Nanobody variants against a Gordonia mangrovi Ltp-like domain

The target was the putative host cell surface-exposed lipoprotein Ltp-like HTH region domain-containing protein from Gordonia mangrovi.

Target sequence, possibly one domain of the protein: MMGMSKQGLIRQLSSDAGDGFSVKDATVAVNHIEQQGDVDWNAEAVEAGQAYLDMMGMSRSGLIQQLTSDAGDQFTLEQATYAADQLGV

Starting nanobody, numbered sequentially along the chain: QVKLEESGGGLVQAGGSLRLSCAASGSTDNILIMGWFRQAPGKEREFVADINLVFDRTYYADSVKGRFTIYRDNYKNTVYLQMNSLKPEDTAVYYCNAKIAHFNEEYWGQGTQVTVSS

Predicted complex (target, then binder):
């Protein structure tokens, strides 16, 4: 289960939980994956939003807030709004 | 209403280990994130680690990376903080925190003292 934003992936890769990348190096790597077309951040946002709705009840604003949270998933507002629309909330 | 009960604090020598536990009870179905903060005397409360219970993703403060591990039981009502290679700088009251997705509510435990002597 992916459901990971661009910033969330950078944060995870630059975590010292074994990966050890600097933020700069993690950003370069993620930008490369993005440039290659290997990721669709809107689709990731839908996947994350669906997982939250499957597990618990959320309002549209609650879902958008969680998906965009700096301490949480760090999707852009545009991506979180897209996900909320696709999921019918 | 969520109630958080911490345990496992105590006095330990530098280089030692402790495991903190936080048991959640009450209306726990909507808990999204559980984690730990700490506050040393005269300092602001600071983030230590948390776990997203939907994705099982963990996140750590830089000061504890590689030494502390957060994990949960199979039922998602209890989280643990394994603290290894403890330093005097880790001395603080450790607070369990739970974030509820609906309404963005937070709950806090009463705290458990961890004291690391040199």
């Amino acid at each position: 289960m992916m459901g990971m934003s661009k910033q969330g992936l950078i944060r995870q890769l630059s975590s010292d939980a074994g990966d050890g990348f600097s933020v700069k190096d993690a950003t370069v790597a993620v930008n490369h994956i993005e440039q290659q077309g290997d990721v669709d951040w809107n689709a990731e946002a839908v996947e994350a939003g669906q997982a939250y709705l499957d597990m618990m009840g959320m309002s549209r604003s609650g879902l958008i807030q969680q998906l965009t949270s700096d301490a949480g998933d760090q999707f852009t507002l545009e991506q979180a709004t897209y996900a909320a629309d696709q999921l019918g909330v | 209403q969520v109630k958080l009960e911490e345990s496992g604090g105590g006095l330990v020598q530098a280089g030692g280990s402790l495991r903190l536990s936080c048991a959640a009870s009450g209306s726990t179905d909507n808990i999204l994130i559980m984690g730990w903060f700490r506050q040393a005397p005269g300092k602001e409360r600071e983030f230590v680690a948390d776990i997203n219970l939907v994705f099982d993703r963990t996140y750590y403060a830089d000061s504890v990376k590689g030494r502390f591990t957060i994990y949960r039981d199979n039922y998602k009502n209890t989280v643990y903080l394994q603290m290894n290679s403890l330093k005097p700088e880790d001395t603080a009251v450790y607070y369990c925190n739970a974030k509820i997705a609906h309404f963005n509510e937070e709950y806090w435990g009463q705290g458990t003292q961890v004291t690391v002597s040199s």

All structures and binding outcomes here came from prediction, and none was measured.

The first variant changed the binder's I to R at position 33 in CDR1, V to I at 54 in CDR2, and H to R at 102 in CDR3. The starting design had no reliable placement on the target, so the old residues had no assignable contacts. Swapped in together, these replacements were predicted to impair binding. The variant could not be placed either, which left the cause unknown. The starting design remained the current lead.

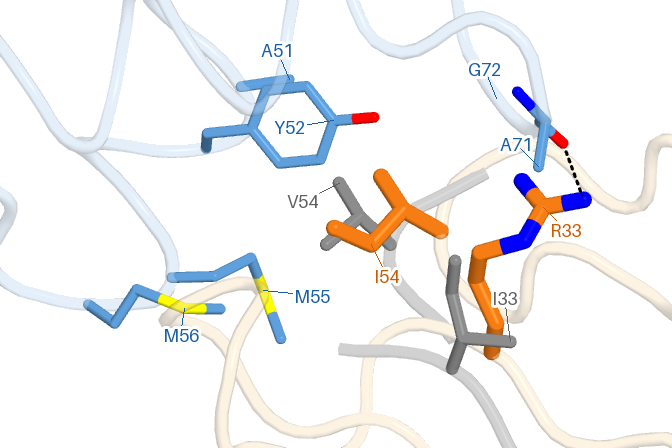
V54I and I33R near target Y52, M55 and A71, with old side chains in gray, new ones in orange and target residues in blue. These views use one predicted model apiece and draw its polar contacts as dashes; the description keeps to bonds found in a majority of the models.

Next, R went to L at binder position 57 in CDR2, again without known contacts. Predicted binding was diminished. A long, charged side chain had given way to a hydrophobic one, but with both complexes uncertain, no structural reason could be offered. The arginine stayed.

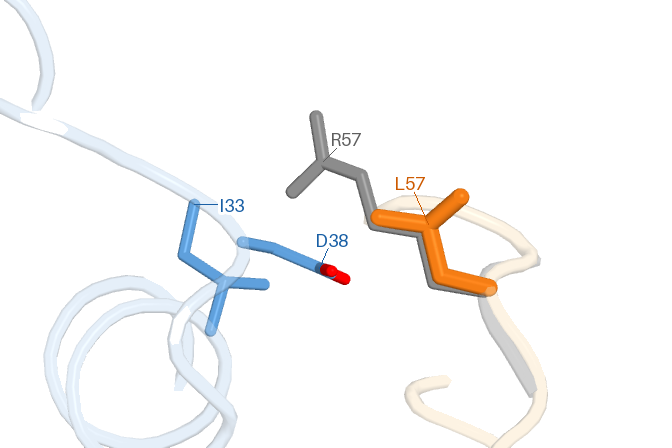
R57L with target I33 and D38, the old binder laid onto the new pose.

A triple variant took L to W at position 53 and F to M at 55, both in CDR2, and N to Q at 104 in CDR3. None had an established partner. The set was predicted to be about neutral for binding. The placement remained unresolved, and the replacements were not kept.

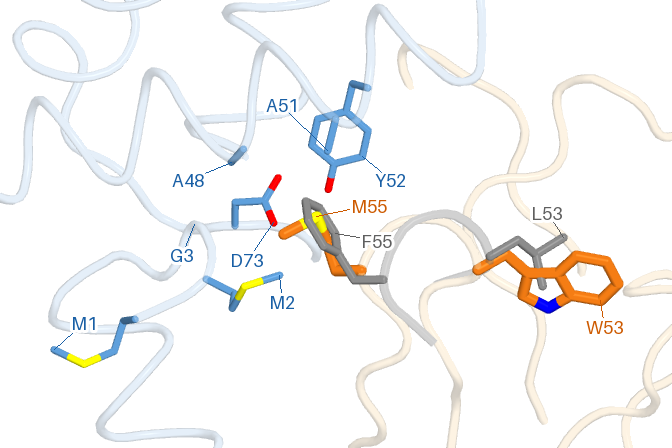
F55M and L53W near target M2, A48, A51 and Y52.

Binder position 57, still without defined contacts, was then changed from R to Y. This was modelled as an affinity-reducing change. The aromatic ring brought no trustworthy complex to explain the result, and the current lead stood.

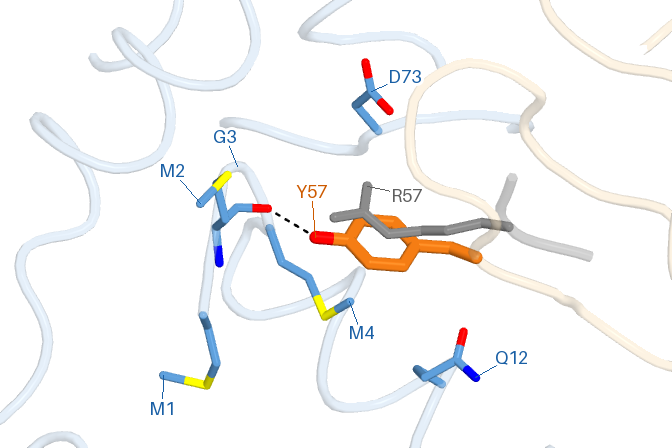
R57Y near target M2, M4, Q12 and D73.

In CDR1, L went to I at position 32, where the leucine had no assignable partner. The predicted complex was likely tighter than with the current lead. The nanobody now took a defined position, with I32 against target Y52 and M56. Isoleucine is as large as leucine but branches nearer the backbone, a shape that may have fitted this hydrophobic patch better. The variant became the current lead.

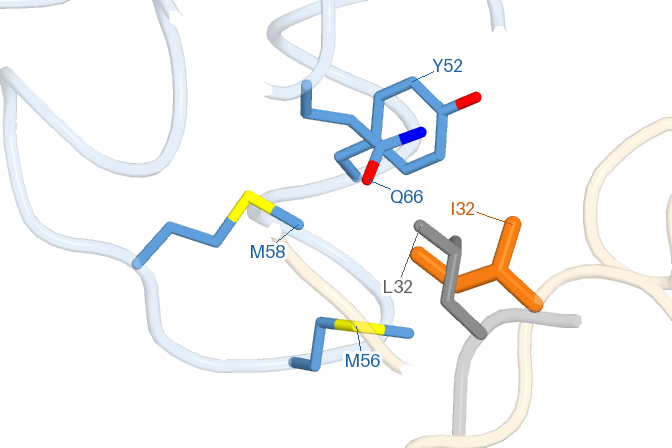
L32I with target Y52, M56, M58 and Q66.

The next variant combined Y to L at position 59 in CDR2 with A to S at 101 and F to P at 103 in CDR3. Binder Y59 had rested on target R11, Q12 and S15, A101 had grazed target M56, M58 and Q66, and F103 had lain against target Q66, S69 and G72. With these introduced, binding was expected to improve. L59 kept target R11 and Q12, S101 settled on target M58, and P103 had no consistent partner. Binder I32 gained target Q66, and binder N52 formed a hydrogen bond to target Y52, while binder H102 lost its contact with target G62 and its backbone hydrogen bond to Q66. CDR3 seemed to have shifted, though no single replacement could be credited. All three were carried forward.

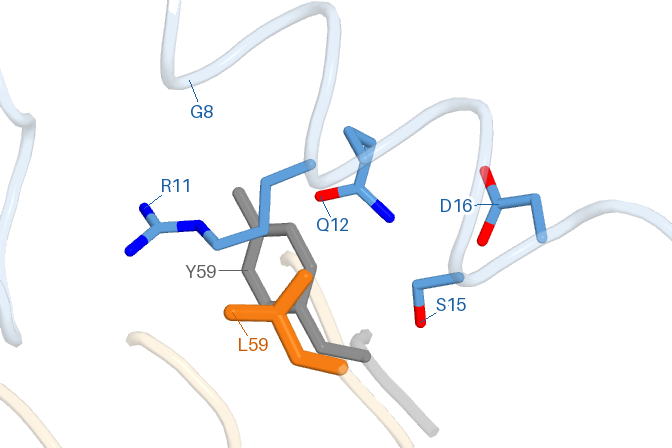
Y59L with target R11, Q12 and S15.

Then came N to G at position 30 in CDR1, R to I at 57, and S to A at 101. Binder N30 had brushed target M56 and G57, R57 had hydrogen-bonded to the backbone of target M2 and lain along M4, and S101 had touched target M58. Swapped into the current lead, the set was predicted to impair binding severely. The defined placement disappeared. Losing the arginine's hydrogen bond was one plausible cause, but the other replacements could have contributed. The set was dropped.

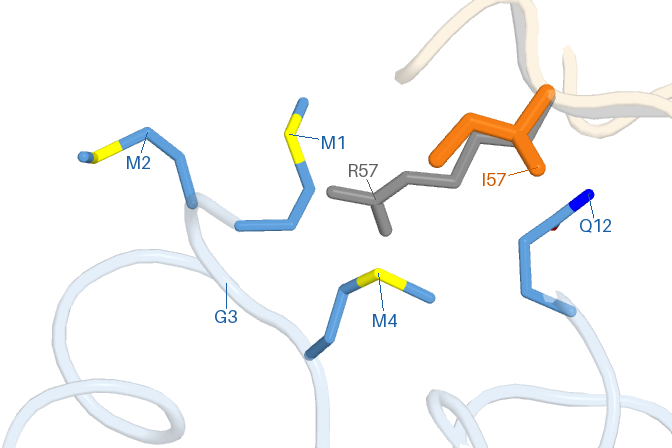
R57I near target M2, M4 and Q12, the variant laid onto the earlier design's pose.

H was replaced by V at binder position 102, where the histidine had hydrogen-bonded to the backbone of target G57 and leaned on M58. Predicted binding was greatly enhanced. The valine made no lasting contact itself, but binder P103 reached target S61, the backbone of binder N104 hydrogen-bonded to target Q65, and framework K65 met target S15. Removing the bulkier ring probably let the rest of CDR3 seat against the target helix bearing S61 and Q65. This became the current lead.

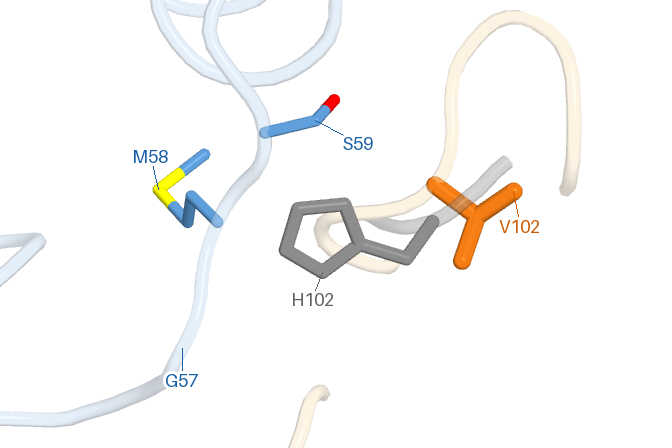
H102V with target G57, M58 and S59.

At binder position 103, P went to Q. The proline had sat against target S61 and G62. The replacement was predicted to be strongly unfavorable for binding. Glutamine found no stable partner. A compact ring can lie close to a helix where glycine leaves room, and proline also restrains its own loop, so both effects may have been lost. Proline was retained.

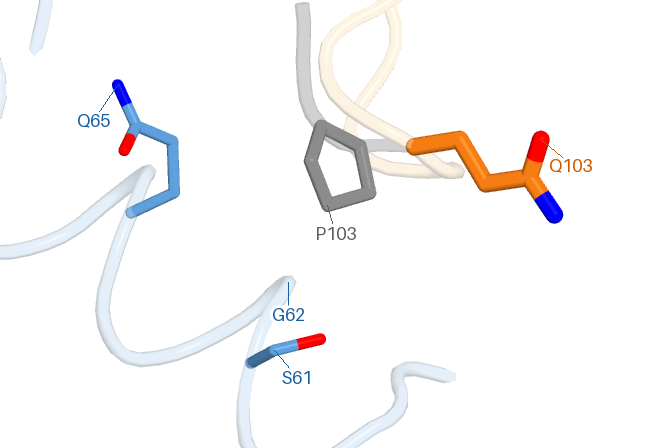
P103Q with target S61, G62 and Q65.

Another variant changed V to A at position 54 and T to S at 58 in CDR2, with P to D at 103. Binder V54 had covered target A51, Y52 and M55, the T58 backbone had hydrogen-bonded to target Q12, and P103 had contacted target S61 and G62. Together these were computed to reduce affinity sharply. S58 preserved the backbone bond, but A54 no longer reached target A51, and D103 only skimmed target Q65. Thinner packing at either site could have been responsible, and the variant was set aside.

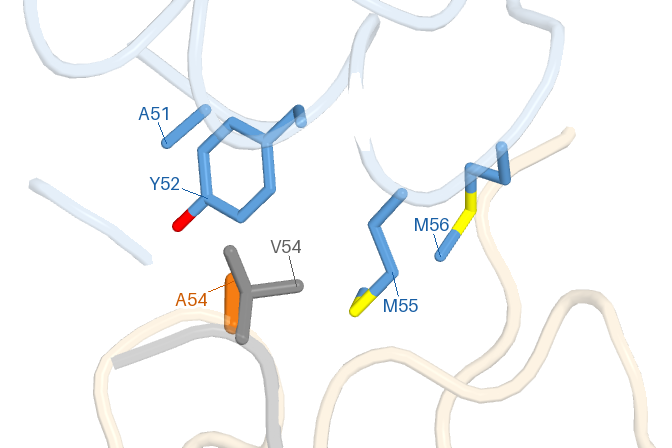
V54A with target A51, Y52 and M55.

Within CDR2, N went to V at position 52, F to I at 55, and L to N at 59. Binder N52 had hydrogen-bonded to target Y52, F55 had nestled against target A48, A51 and Y52, and L59 had rested on target R11 and Q12. The modelled complex was likely far looser than with the current lead. The nanobody moved to a different pose, with V52 lightly touching target A29, H32 and I33, I55 on target L13, and N59 hydrogen-bonded to target Q36 and D38. Altering these anchors at once apparently undid the original fit, and none of the replacements was kept.

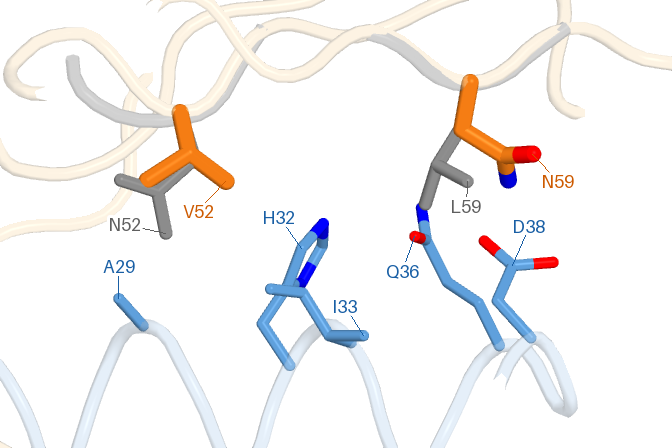
L59N and N52V with target A29, H32, I33, Q36 and D38, the old binder laid onto the new pose.

N was changed to D at binder position 104, whose backbone had hydrogen-bonded to target Q65. With this introduced, binding was expected to stay about the same. Aspartate kept that bond and added a side-chain hydrogen bond to the same glutamine. An exposed polar bond competes with water, which may explain the lack of gain. The current lead was unchanged.

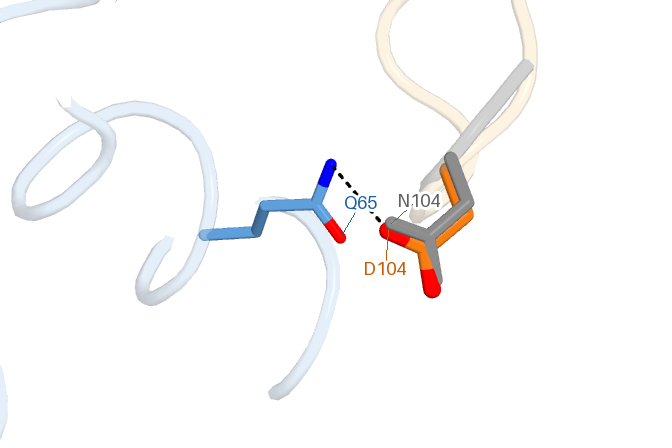
N104D with target Q65.

The following variant took I to L at position 33, R to D at 57, and N to T at 104. Binder I33 had lightly touched target Q66, A71 and G72. R57 had bonded to the target M2 backbone and lain against M4 and Q12, and the N104 backbone had bonded to target Q65. Swapped into the current lead, these were predicted to impair binding heavily. No dependable complex remained. Shortening the side chain and reversing its charge at 57 was a reasonable suspect, though not isolated. The set was discarded.

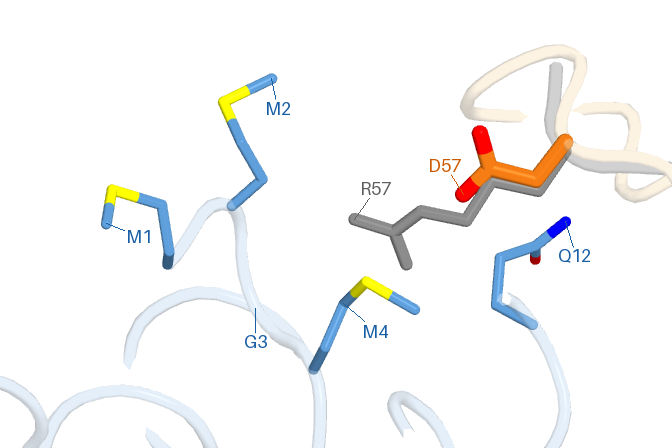
R57D near target M2, M4 and Q12, the variant laid onto the earlier design's pose.

R alone was then changed to S at binder position 57, the site of those contacts with target M2, M4 and Q12. Predicted binding was greatly diminished. The nanobody again lost its defined position. Serine was probably too short to reach the target backbone or cover M4. The poorer results with leucine and tyrosine also suggested that bulk alone could not stand in for arginine, which was kept.

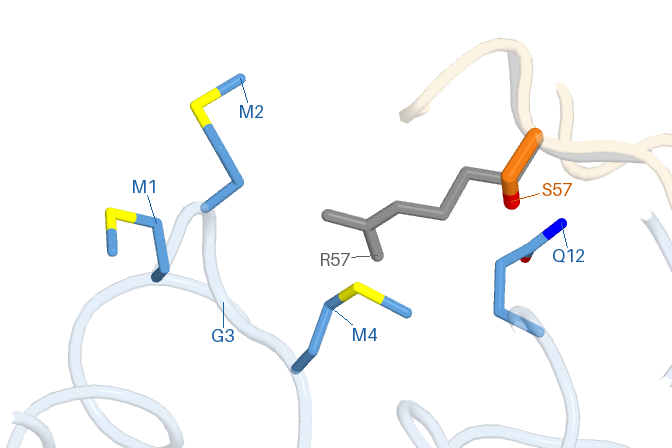
R57S near target M2, M4 and Q12, the variant laid onto the earlier design's pose.

In CDR3, K went to R at position 99, I to T at 100, and N to D at 104. Binder K99 had touched target A71, I100 had no regular partner, and the N104 backbone had bonded to target Q65. The combination was predicted to be favorable for binding. R99 stayed on target A71, T100 remained without steady contact, and D104 bonded to target Q65 through both backbone and side chain. Binder S101 also gained target M56. Since aspartate alone had been neutral, the gain probably involved position 99 or 100, perhaps through the shape of the loop. This became the current lead.

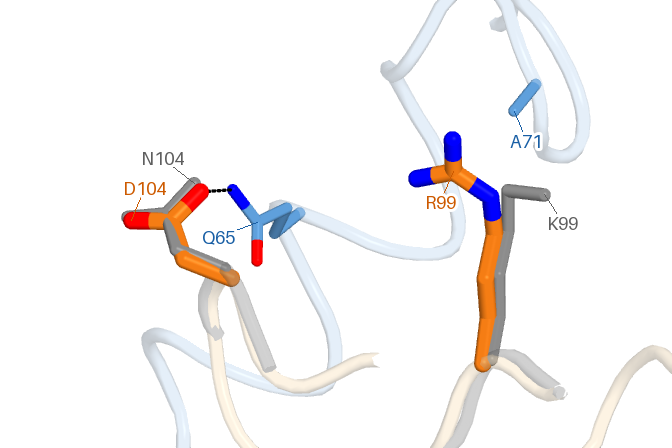
N104D and K99R with target Q65 and A71.

D then went to L at binder position 104, where aspartate had been hydrogen-bonded to target Q65. This was modelled as a strongly affinity-reducing change. Leucine still touched that glutamine but formed no hydrogen bond, and binder P103 came away from target S61 and G62. A small polar residue, whether N or D, seemed to help hold this stretch against the helix. Aspartate stayed.

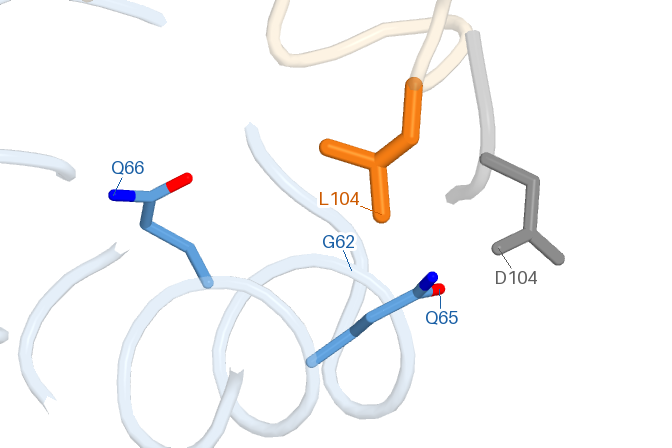
D104L with target G62, Q65 and Q66.

S was replaced by V at binder position 101, where serine had lain against target M56 and M58. The predicted complex was likely much looser than with the current lead. V101 kept only target M58, which binder V102 now touched too. Binder P103 left target S61 and G62, and D104 lost its backbone bond to target Q65. Although valine is hydrophobic like the nearby methionines, its branching probably displaced the loop. Serine was retained.

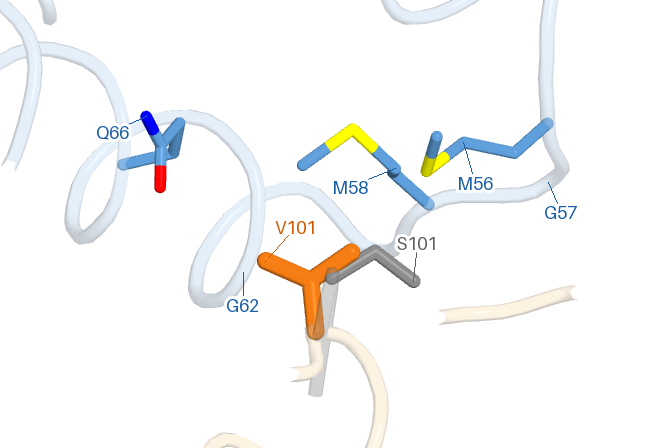
S101V with target M56, G57 and M58.

At binder position 52, N went to F. The asparagine had hydrogen-bonded to target Y52. With this introduced, binding was expected to weaken greatly. The nanobody could no longer be placed with any certainty. A phenyl side chain could not make that bond and may also have crowded the site, so the variant was dropped.

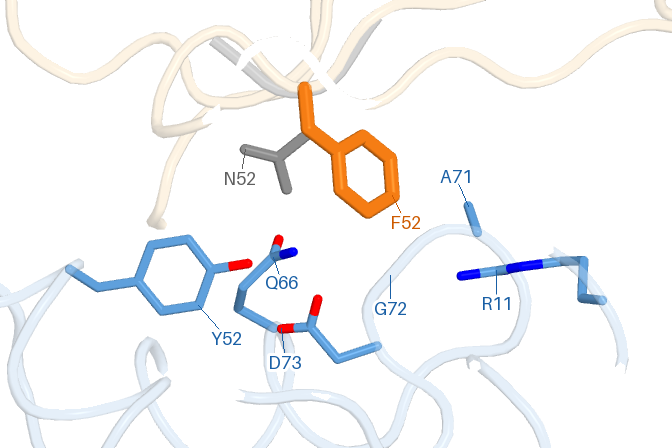
N52F near target R11, Y52 and D73, the variant laid onto the earlier design's pose.

The best design overall carried I32, L59, R99, T100, S101, V102, P103 and D104. It had a confidently modelled interface and was predicted to bind far better than the start.

Its sequence: QVKLEESGGGLVQAGGSLRLSCAASGSTDNIIIMGWFRQAPGKEREFVADINLVFDRTLYADSVKGRFTIYRDNYKNTVYLQMNSLKPEDTAVYYCNARTSVPDEEYWGQGTQVTVSS

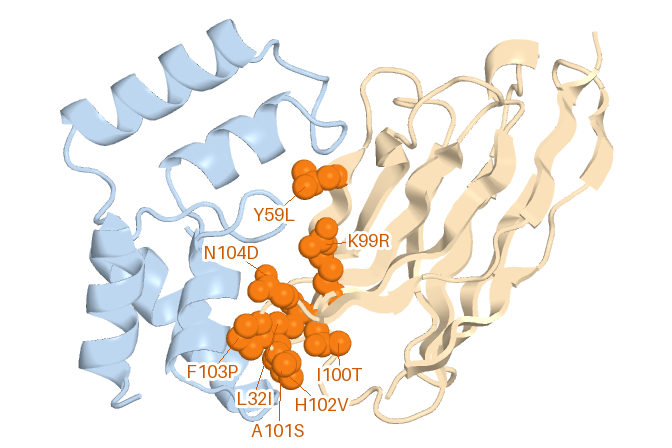
The whole final complex, with the target pale blue, the binder pale orange and side chains that differ from the start as orange spheres.

The predictions favored hydrophobic cover around target Y52. Binder I32 met target Y52, M56 and Q66, while binder V54 and F55 spread over target A48, A51, Y52 and M55. Beside them, the small polar binder N52 hydrogen-bonded to the target tyrosine. Toward the target's N terminus, the models preferred arginine at binder position 57, reaching the target M2 backbone and M4. Binder L59 lay on target R11 and Q12, the backbones of binder T58 and Y60 bonded to target Q12 and S15, and binder K65 bonded to the target S14 backbone.

In CDR3, the predictions favored serine at 101 against target M56 and M58, valine over histidine at 102, proline at 103 against target S61 and G62, and aspartate or asparagine at 104 beside target Q65. Binder R99 touched target A71, but its benefit, like that of T100 and L59, was never isolated. The models argued against replacing binder R57 or P103, and against phenylalanine at 52, valine at 101 or leucine at 104.